# Substitutions in a nanobody against a SWIM-type domain-containing protein

The surface this nanobody covers is built from a helix end, the loop that follows it, a neighbouring helical face, and a separate stretch running from helix through loop into strand. It presents exposed backbone, hydrophobic side chains and several charges. The target is a SWIM-type domain-containing protein from Lampyrinae, possibly a single domain of it.

Target sequence: MALVRELSFALLNDAEESYKQNGKFLEEVLQSLHDVFGEVFVKSADFLETGEVVRYETPNAIRAVLKVGNKKEVYTLFDDINFCHCGTFARVLSGEGLLTCEHVLAARLARISGRMKVNRLTDLQYVEFVSDLVDYIKE

Starting nanobody (VHH): QVQLQESGGGLVQAGGSLRLSCAASGNTSSIFNMGWYRQAPGKEREFVAGIAEVSTNYADSVKGRFTISRDNAKNTVYLQMNSLKPEDTAVYYCAAHRLLGSGDYWGQGTQVTVSS

Folding the sequences together gives this model.
């Protein structure tokens, strides 16, 4: 488990470097992502095309949360944390062999490919935003 | 199909500027991102600059000198090239990439020649 997770993160880091060098996802990179993440990768790619990934951050950008969603659903993620409140991620936690969900993967791919919108909040707006998240996390 | 038409190339003195344009037509909804590439004689094609929905990306050799931008209403991408050097001499190609699916779309290229 730990080794597979480490190799999966290394793949995403390699994809990021490749994207910086080539200006696109190379077909071999897309194939590798599909080999590792399976249908979760396909769903994450659909999210990149049809949904939004938005980073909400403080003025100094030290604190941030991400919103990943479309017209039907919106999920809140934390930067660099492999966790989501969605049903797919519940299967990750139950040990069904999934590494992550489409939302976590889509957020990382959006950062790599320049599709993550950034909204800067004032410190006061951020505190209010985080206060609303307490109820979200408790479920 | 997507068709790409570059324009704006030419001959310019070192230190000068040029602005390239790439107009996209056809089924442009299939485009994930766009970018500029260049190929100098005897060299392989290399990435220059790319533009996605909310960010841009540049090769190290052009950072600070080149700026990519987009006019979504016109489906046109621009490359502003400043402080040009003789080593920037190349054929510049516009490309449109899809996330999933076969093949990228490429323009015919426009020559940029920077004289010393």
């Amino acid at each position: 488990m730990a080794l597979v997770r480490e190799l999966s993160f290394a793949l995403l880091n390699d994809a990021e470097e490749s994207y910086k060098q080539n200006g696109k996802f190379l077909e071999e990179v897309l194939q590798s992502l599909h080999d590792v993440f399976g249908e979760v990768f396909v769903k994450s790619a659909d999210f990149l095309e049809t949904g939004e990934v938005v980073r909400y951050e403080t003025p100094n950008a030290i604190r941030a949360v991400l919103k990943v969603g479309n017209k039907k659903e919106v999920y809140t993620l934390f930067d660099d944390i492999n966790f989501c409140h969605c049903g797919t991620f519940a299967r990750v936690l139950s040990g069904e062999g999934l590494l992550t969900c489409e939302h976590v993967l889509a957020a990382r791919l959006a950062r790599i490919s320049g599709r993550m919108k950034v909204n800067r909040l004032t410190d006061l707006q951020y505190v209010e935003f985080v206060s609303d998240l307490v109820d979200y996390i408790k479920e | 199909q997507v068709q790409l038409q570059e324009s704006g190339g030419g001959l310019v003195q070192a230190g000068g500027s040029l602005r390239l344009s790439c107009a996209a037509s056809g089924n442009t909804s299939s485009i994930f991102n766009m970018g500029w590439y260049r190929q100098a004689p005897g060299k392989e094609r290399e990435f220059v600059a790319g533009i996605a929905e909310v960010s841009t990306n540049y090769a190290d050799s052009v950072k600070g000198r080149f700026t990519i931008s987009r006019d979504n209403a016109k489906n046109t991408v621009y490359l502003q090239m400043n402080s040009l050097k003789p080593e920037d001499t190349a054929v510049y190609y516009c490309a449109a990439h899809r996330l999933l699916g076969s093949g990228d779309y490429w323009g015919q290229g426009t020559q940029v020649t920077v004289s010393s």

All structures and outcomes here come from a structure prediction model, not from measurement, and real binding may differ. Numbering is sequential along each chain and follows no antibody scheme. Every substitution is in the binder, made on the best design so far.

## p.Ser55Gly

Ser55, in CDR2, only grazes target Gly114. The prediction flags its replacement with glycine as a possible affinity gain, and the substitution is carried forward. Gly55 forms a backbone-to-backbone hydrogen bond with target Gly114. Having no side chain, glycine probably lets the loop approach more closely or adopt a more suitable backbone shape.

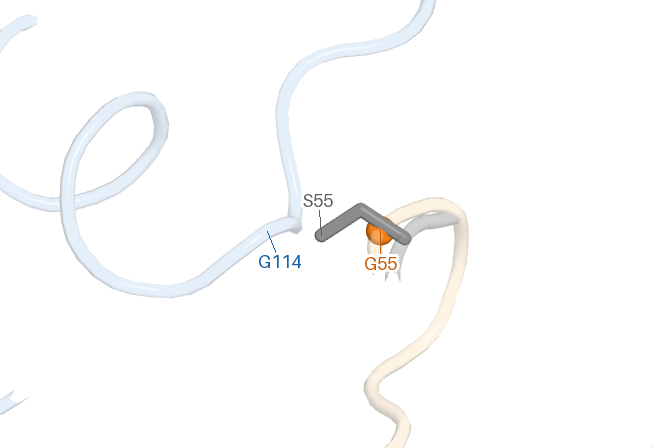
The p.Ser55Gly substitution beside target Gly114, with the old side chain gray, the new one orange and target residues blue. In every panel, a dashed line is a polar contact in that particular model; the discussion ignores those that don't recur across predictions.

## p.Asn57Arg

Asn57, also in CDR2, lies in light contact with target Tyr19, Lys20 and Gly23. With arginine in place, predicted binding is weaker than for the best design so far. Arg57 rests against target Tyr19 and hydrogen-bonds to the backbone of Ile112. Other contacts rearrange, with gains along target residues 113 to 115, but binder Asn33 loses its bond to target Gly23 and binder Glu53 its salt bridge to Arg115. The long side chain may unsettle the fit.

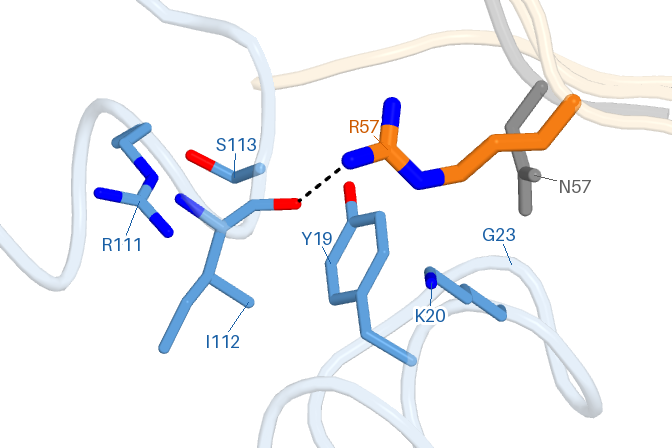
The p.Asn57Arg substitution with target Tyr19, Lys20, Gly23 and Ile112.

## p.Asn33Phe

Asn33, in CDR1, hydrogen-bonds to target Tyr19 and the backbone of Gly23. By the model's reckoning, the phenylalanine variant is a far weaker binder than the best design so far. It cannot be placed reliably, so its contacts are unknown. A phenyl ring can make neither hydrogen bond and is probably too large for the space.

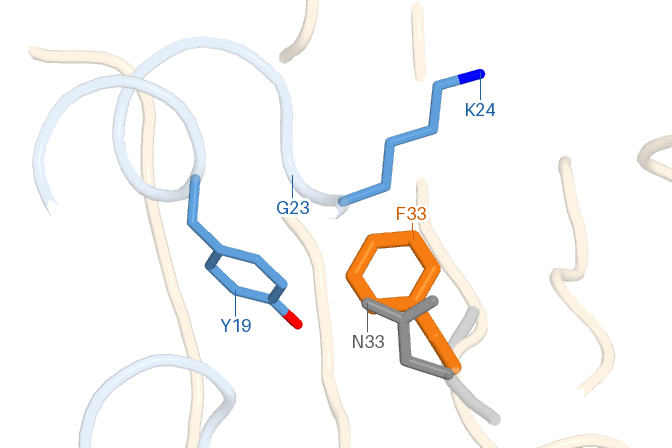
The p.Asn33Phe variant laid onto the earlier design's pose, with target Tyr19, Gly23 and Lys24.

## p.Gly55Leu

Binder Gly55 pairs its backbone with that of target Gly114. Against the best design so far, the leucine variant loses on predicted affinity. Leu55 leans on target Ser113 and Gly114, but the backbone bond disappears, and binder Glu53 and Val54 lose contact with target Arg115. The side chain seems to prop the loop out of its preferred position.

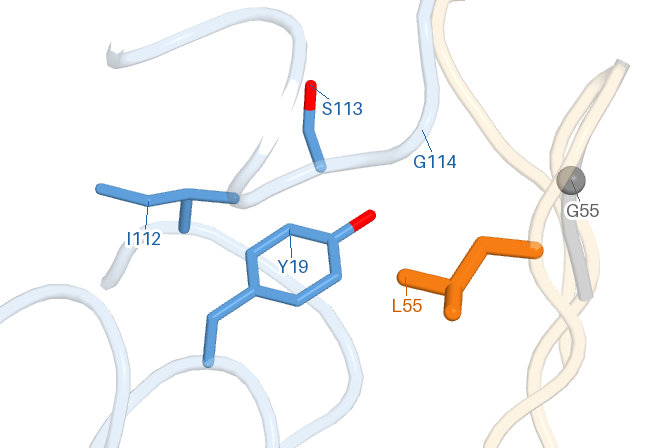
The p.Gly55Leu substitution with target Tyr19, Ile112, Ser113 and Gly114.

## p.Asp104Glu

Asp104, in CDR3, forms a salt bridge with target Lys24. Lengthening it to glutamate is flagged as a possible loss of predicted affinity. The salt bridge survives, while binder Leu99 loses contact with target Glu49. The contacts explain little here, though the extra methylene may shift CDR3 or cost more flexibility on binding.

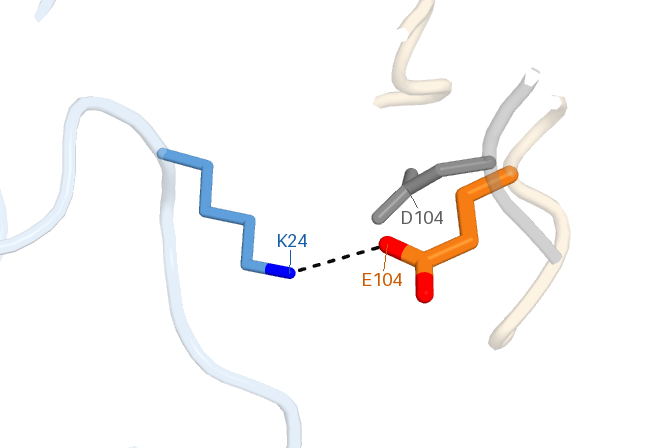
The p.Asp104Glu substitution beside target Lys24.

## p.Leu99Tyr

Leu99, in CDR3, nestles among target Phe25, Ala45, Leu48 and Glu49. With tyrosine there, modelled binding is weaker than for the best design so far. Tyr99 keeps Ala45 and Glu49 and hydrogen-bonds to target Asp46, but leaves Phe25 and Leu48. Binder Phe32 also loses those two partners, along with Ser113. The ring apparently disrupts a shared hydrophobic cluster, and new hydrogen bonds here and elsewhere do not compensate.

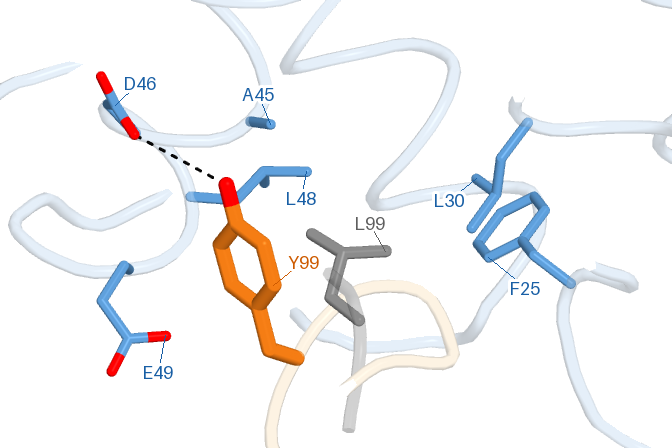
The p.Leu99Tyr substitution with target Phe25, Ala45, Asp46, Leu48 and Glu49.

## p.Glu53Lys

Glu53, in CDR2, lies against target Arg115 and forms a salt bridge with it. The model rates the lysine variant about as good a binder as the best design so far, which keeps its glutamate. Lys53 still touches Arg115, now with like charges close together. Tolerance of a charge reversal suggests that the bridge contributes little, perhaps because water screens it.

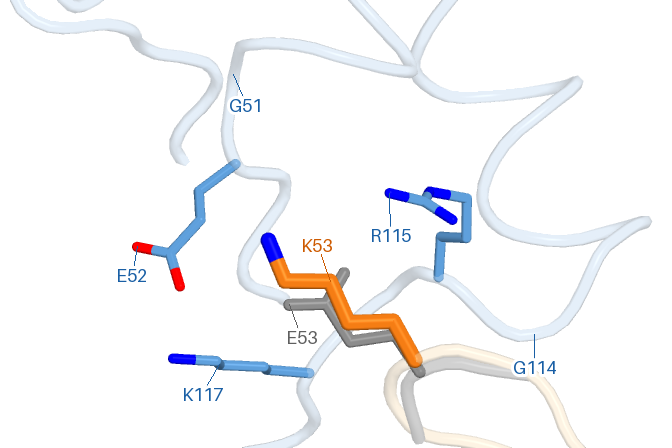
The p.Glu53Lys substitution with target Gly114, Arg115 and Lys117.

## p.His97Gln

His97, in CDR3, sits against target Lys24. Compared with the best design so far, the glutamine variant loses heavily on predicted affinity. Gln97 touches target Lys24 and Phe25 and hydrogen-bonds to the Phe25 backbone. However, binder Leu99 parts from target Leu48 and Glu49, and binder Asn33 loses its bond to Gly23. Histidine may act as a spacer that keeps these neighbours seated.

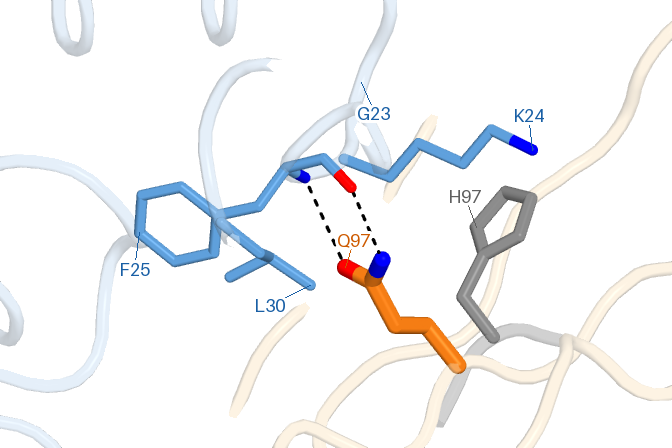
The p.His97Gln substitution with target Gly23, Lys24 and Phe25.

## p.Val54His

Val54, in CDR2, pairs its backbone with target Gly114 and contacts Arg115 and Lys117. Histidine here is flagged as a possible gain in predicted affinity, and this variant becomes the best design so far. His54 keeps those interactions and also reaches target Met116, while binder Glu53 eases away from Arg115. A flat ring probably covers this stretch more fully than valine can.

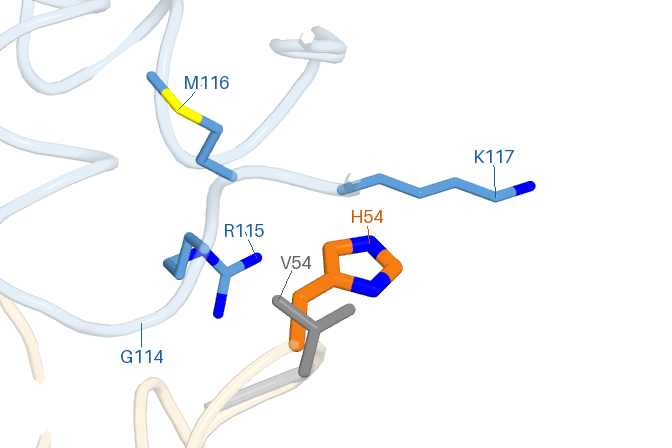
The p.Val54His substitution with target Gly114, Arg115, Met116 and Lys117.

## p.His54Tyr

Binder His54 spans target Arg115, Met116 and Lys117, with its backbone bonded to Gly114. With tyrosine in its place, expected binding is about the same as for the best design so far, and histidine stays. Tyr54 makes the same contacts, suggesting that either ring can serve. Binder Gly55 loses its bond to target Gly114 and binder Asn33 trades the Gly23 backbone for that of Ser113, without evident net cost.

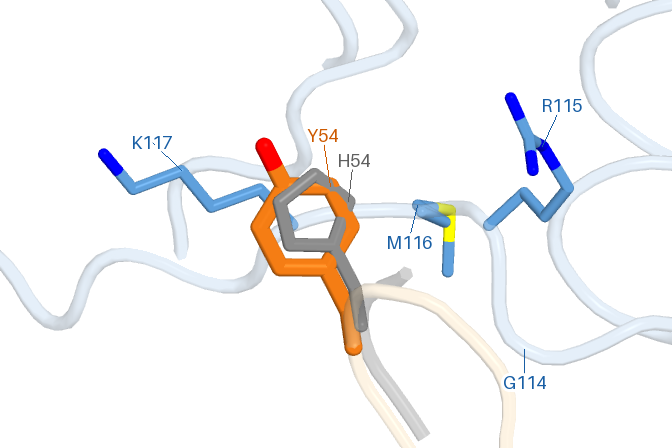
The p.His54Tyr substitution with target Gly114, Arg115, Met116 and Lys117.

## p.Asn33Trp

Binder Asn33 links target Tyr19 and the Gly23 backbone through hydrogen bonds. By the model's reckoning, tryptophan makes a much weaker binder than the best design so far. No trustworthy arrangement of the complex emerges. The indole can donate a hydrogen bond, but its bulk probably cannot fit where a small amide does.

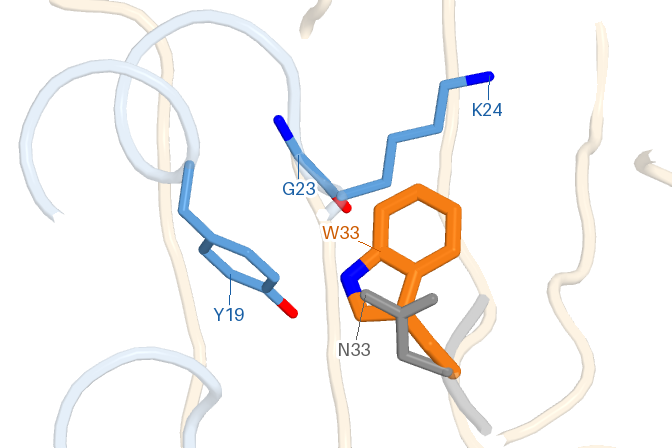
The p.Asn33Trp variant laid onto the earlier design's pose, with target Tyr19, Gly23 and Lys24.

## p.His97Tyr

The ring of binder His97 rests on target Lys24. Against the best design so far, the tyrosine variant loses on computed affinity. Tyr97 keeps that contact and hydrogen-bonds to the target's Gly23 backbone, and binder Arg98 gains a salt bridge to target Glu49. Binder Phe32, though, shifts away from target Phe25, Leu48 and Ser113. As with glutamine, a new hydrogen bond comes with poorer hydrophobic packing nearby, the likelier cause of the loss.

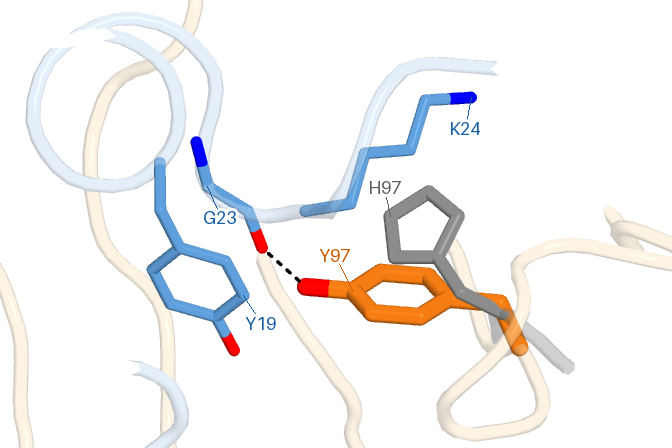
The p.His97Tyr substitution with target Tyr19, Gly23 and Lys24.

## p.Phe32Val

Phe32, in CDR1, fits among target Phe25, Leu48, Ser113 and Arg115, and makes a backbone hydrogen bond with Arg115. The prediction flags valine as a possible affinity loss. Val32 touches only Arg115, without the hydrogen bond, and binder Leu99 loses target Glu49. Valine is hydrophobic but appears too short to reach Phe25 and Leu48.

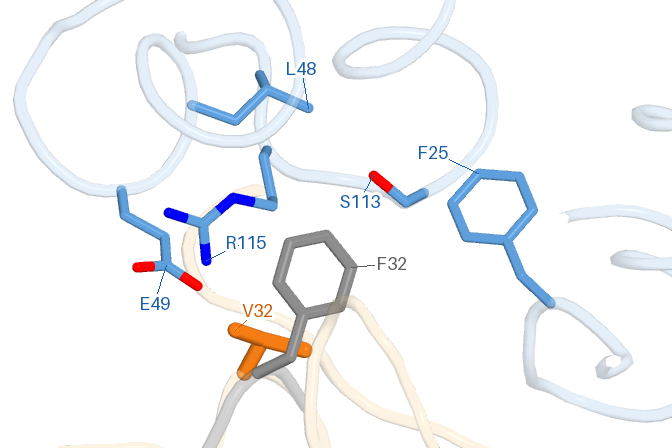
The p.Phe32Val substitution with target Phe25, Leu48, Ser113 and Arg115.

## p.Phe32Arg

Binder Phe32 bridges target Phe25 and Leu48 on one side and Ser113 and Arg115 on the other. With arginine substituted, predicted binding is weaker than for the best design so far. Arg32 contacts only target Arg115, a like charge, and binder Asn33, Gly55 and Asn57 lose hydrogen bonds to the target backbone. Taken with valine, this suggests that the position needs both size and hydrophobicity.

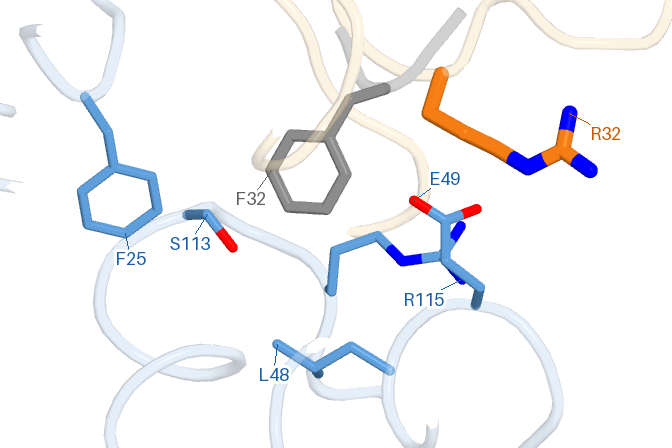
The p.Phe32Arg substitution with target Phe25, Leu48, Ser113 and Arg115.

## p.Asn33Tyr

Binder Asn33 holds hydrogen bonds to target Tyr19 and the backbone of Gly23. The model reckons the tyrosine variant a far weaker binder than the best design so far. Its placement is again too uncertain to read contacts from. Phenylalanine, tryptophan and tyrosine differ in polarity yet fare alike, which points to bulk as the shared problem.

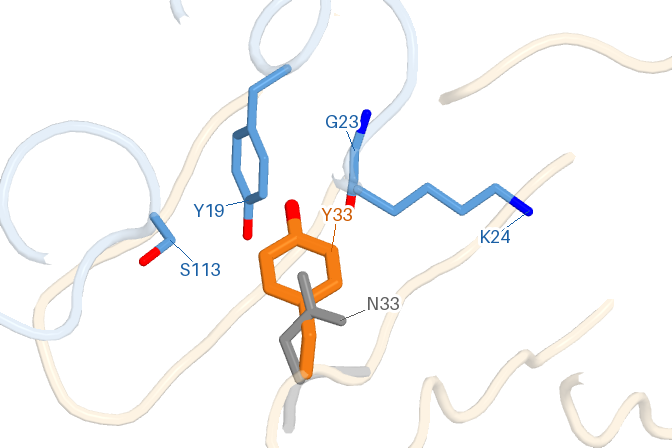
The p.Asn33Tyr variant laid onto the earlier design's pose, with target Tyr19, Gly23, Lys24 and Ser113.

## p.Glu53Ser

With histidine next door, binder Glu53 only brushes target Gly114 and Arg115. Against the best design so far, the serine variant ties on predicted affinity and is not carried forward. Ser53 is just as loosely engaged. Acidic, basic and small neutral side chains all perform similarly, so this one probably bears little load.

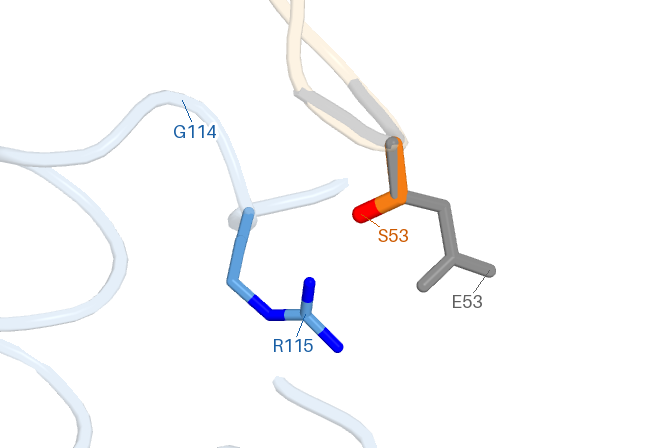
The p.Glu53Ser substitution with target Gly114 and Arg115.

## p.Gly55Phe

Binder Gly55 meets target Gly114 backbone to backbone. Phenylalanine here is flagged as a possible large loss of predicted affinity. Phe55 touches target Tyr19, Ile112, Ser113 and Gly114 but gives up the hydrogen bond. Serine, leucine and phenylalanine all trail glycine, suggesting that close approach or backbone freedom matters more than added contact.

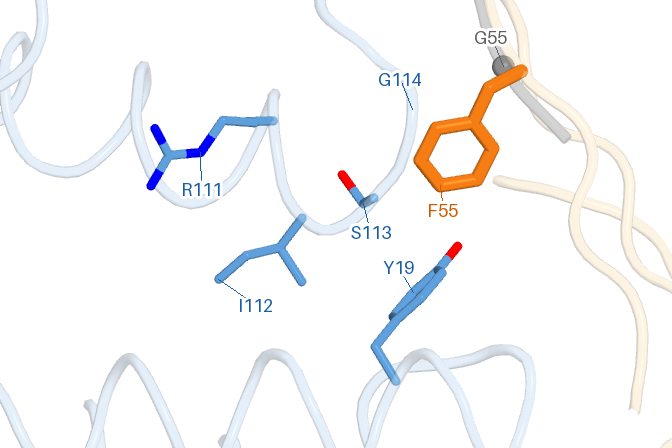
The p.Gly55Phe substitution with target Tyr19, Ile112, Ser113 and Gly114.

## p.Asn57Ser

Binder Asn57 now hydrogen-bonds to the backbone of target Tyr19 and Lys20. With serine in place, modelled binding is about the same as for the best design so far, and asparagine is retained. Ser57 makes no lasting contact with the target. These bonds therefore seem dispensable, and the earlier loss with arginine more likely reflects its size or charge than the removal of asparagine.

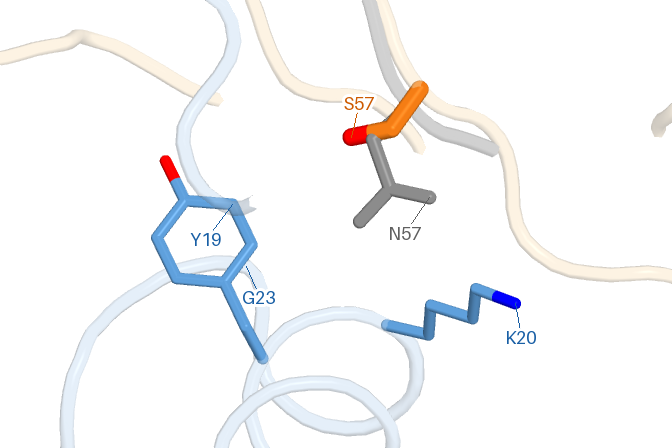
The p.Asn57Ser substitution with target Tyr19, Lys20 and Gly23.

## The resulting design: p.Ser55Gly with p.Val54His

The best design overall carries these two adjacent CDR2 substitutions. It is predicted to bind far better than the starting nanobody, and its interface is modelled with confidence.

Final sequence: QVQLQESGGGLVQAGGSLRLSCAASGNTSSIFNMGWYRQAPGKEREFVAGIAEHGTNYADSVKGRFTISRDNAKNTVYLQMNSLKPEDTAVYYCAAHRLLGSGDYWGQGTQVTVSS

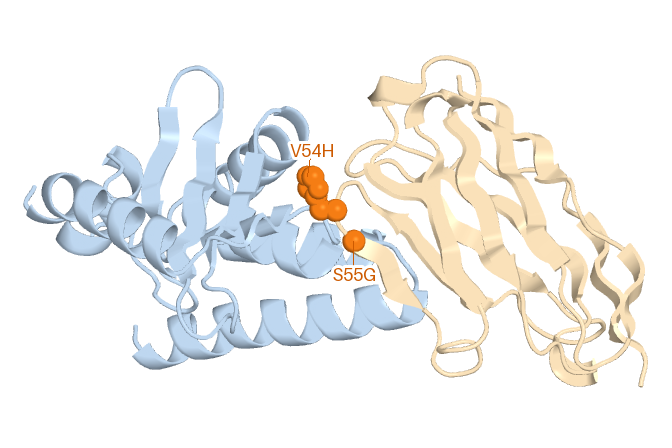
The whole final complex, with the target pale blue, the binder pale orange and the side chains that differ from the start as orange spheres.

## What this target wants from a binder

The predictions favor a hydrophobic cluster over target Phe25 and Leu48, supplied by a large nonpolar ring at binder position 32 and leucine at 99. Beside target Lys24, they prefer histidine at binder position 97 and aspartate over glutamate at 104. Binder position 33, facing target Tyr19 and Gly23, does best with its compact asparagine, although only aromatic alternatives are tested.

Along target Gly114 to Lys117, the predictions favor a ring at binder position 54, histidine or tyrosine, followed by glycine at 55. Position 53 tolerates varied side chains, and 57 accepts small polar ones. Binder Tyr37 and Phe47 meet target Gln21 to Gly23, binder Ala52 meets Gly114, and binder Leu100 covers Phe41 and Ala45, but their preferences remain untested.

The changes to avoid, by these predictions, are aromatic bulk at binder position 33, a side chain at 55 (especially a large one), arginine at 57, valine or arginine at 32, tyrosine at 99, and glutamine or tyrosine at 97. On this surface, an extra hydrogen bond or salt bridge is not expected to repay the loss of hydrophobic packing.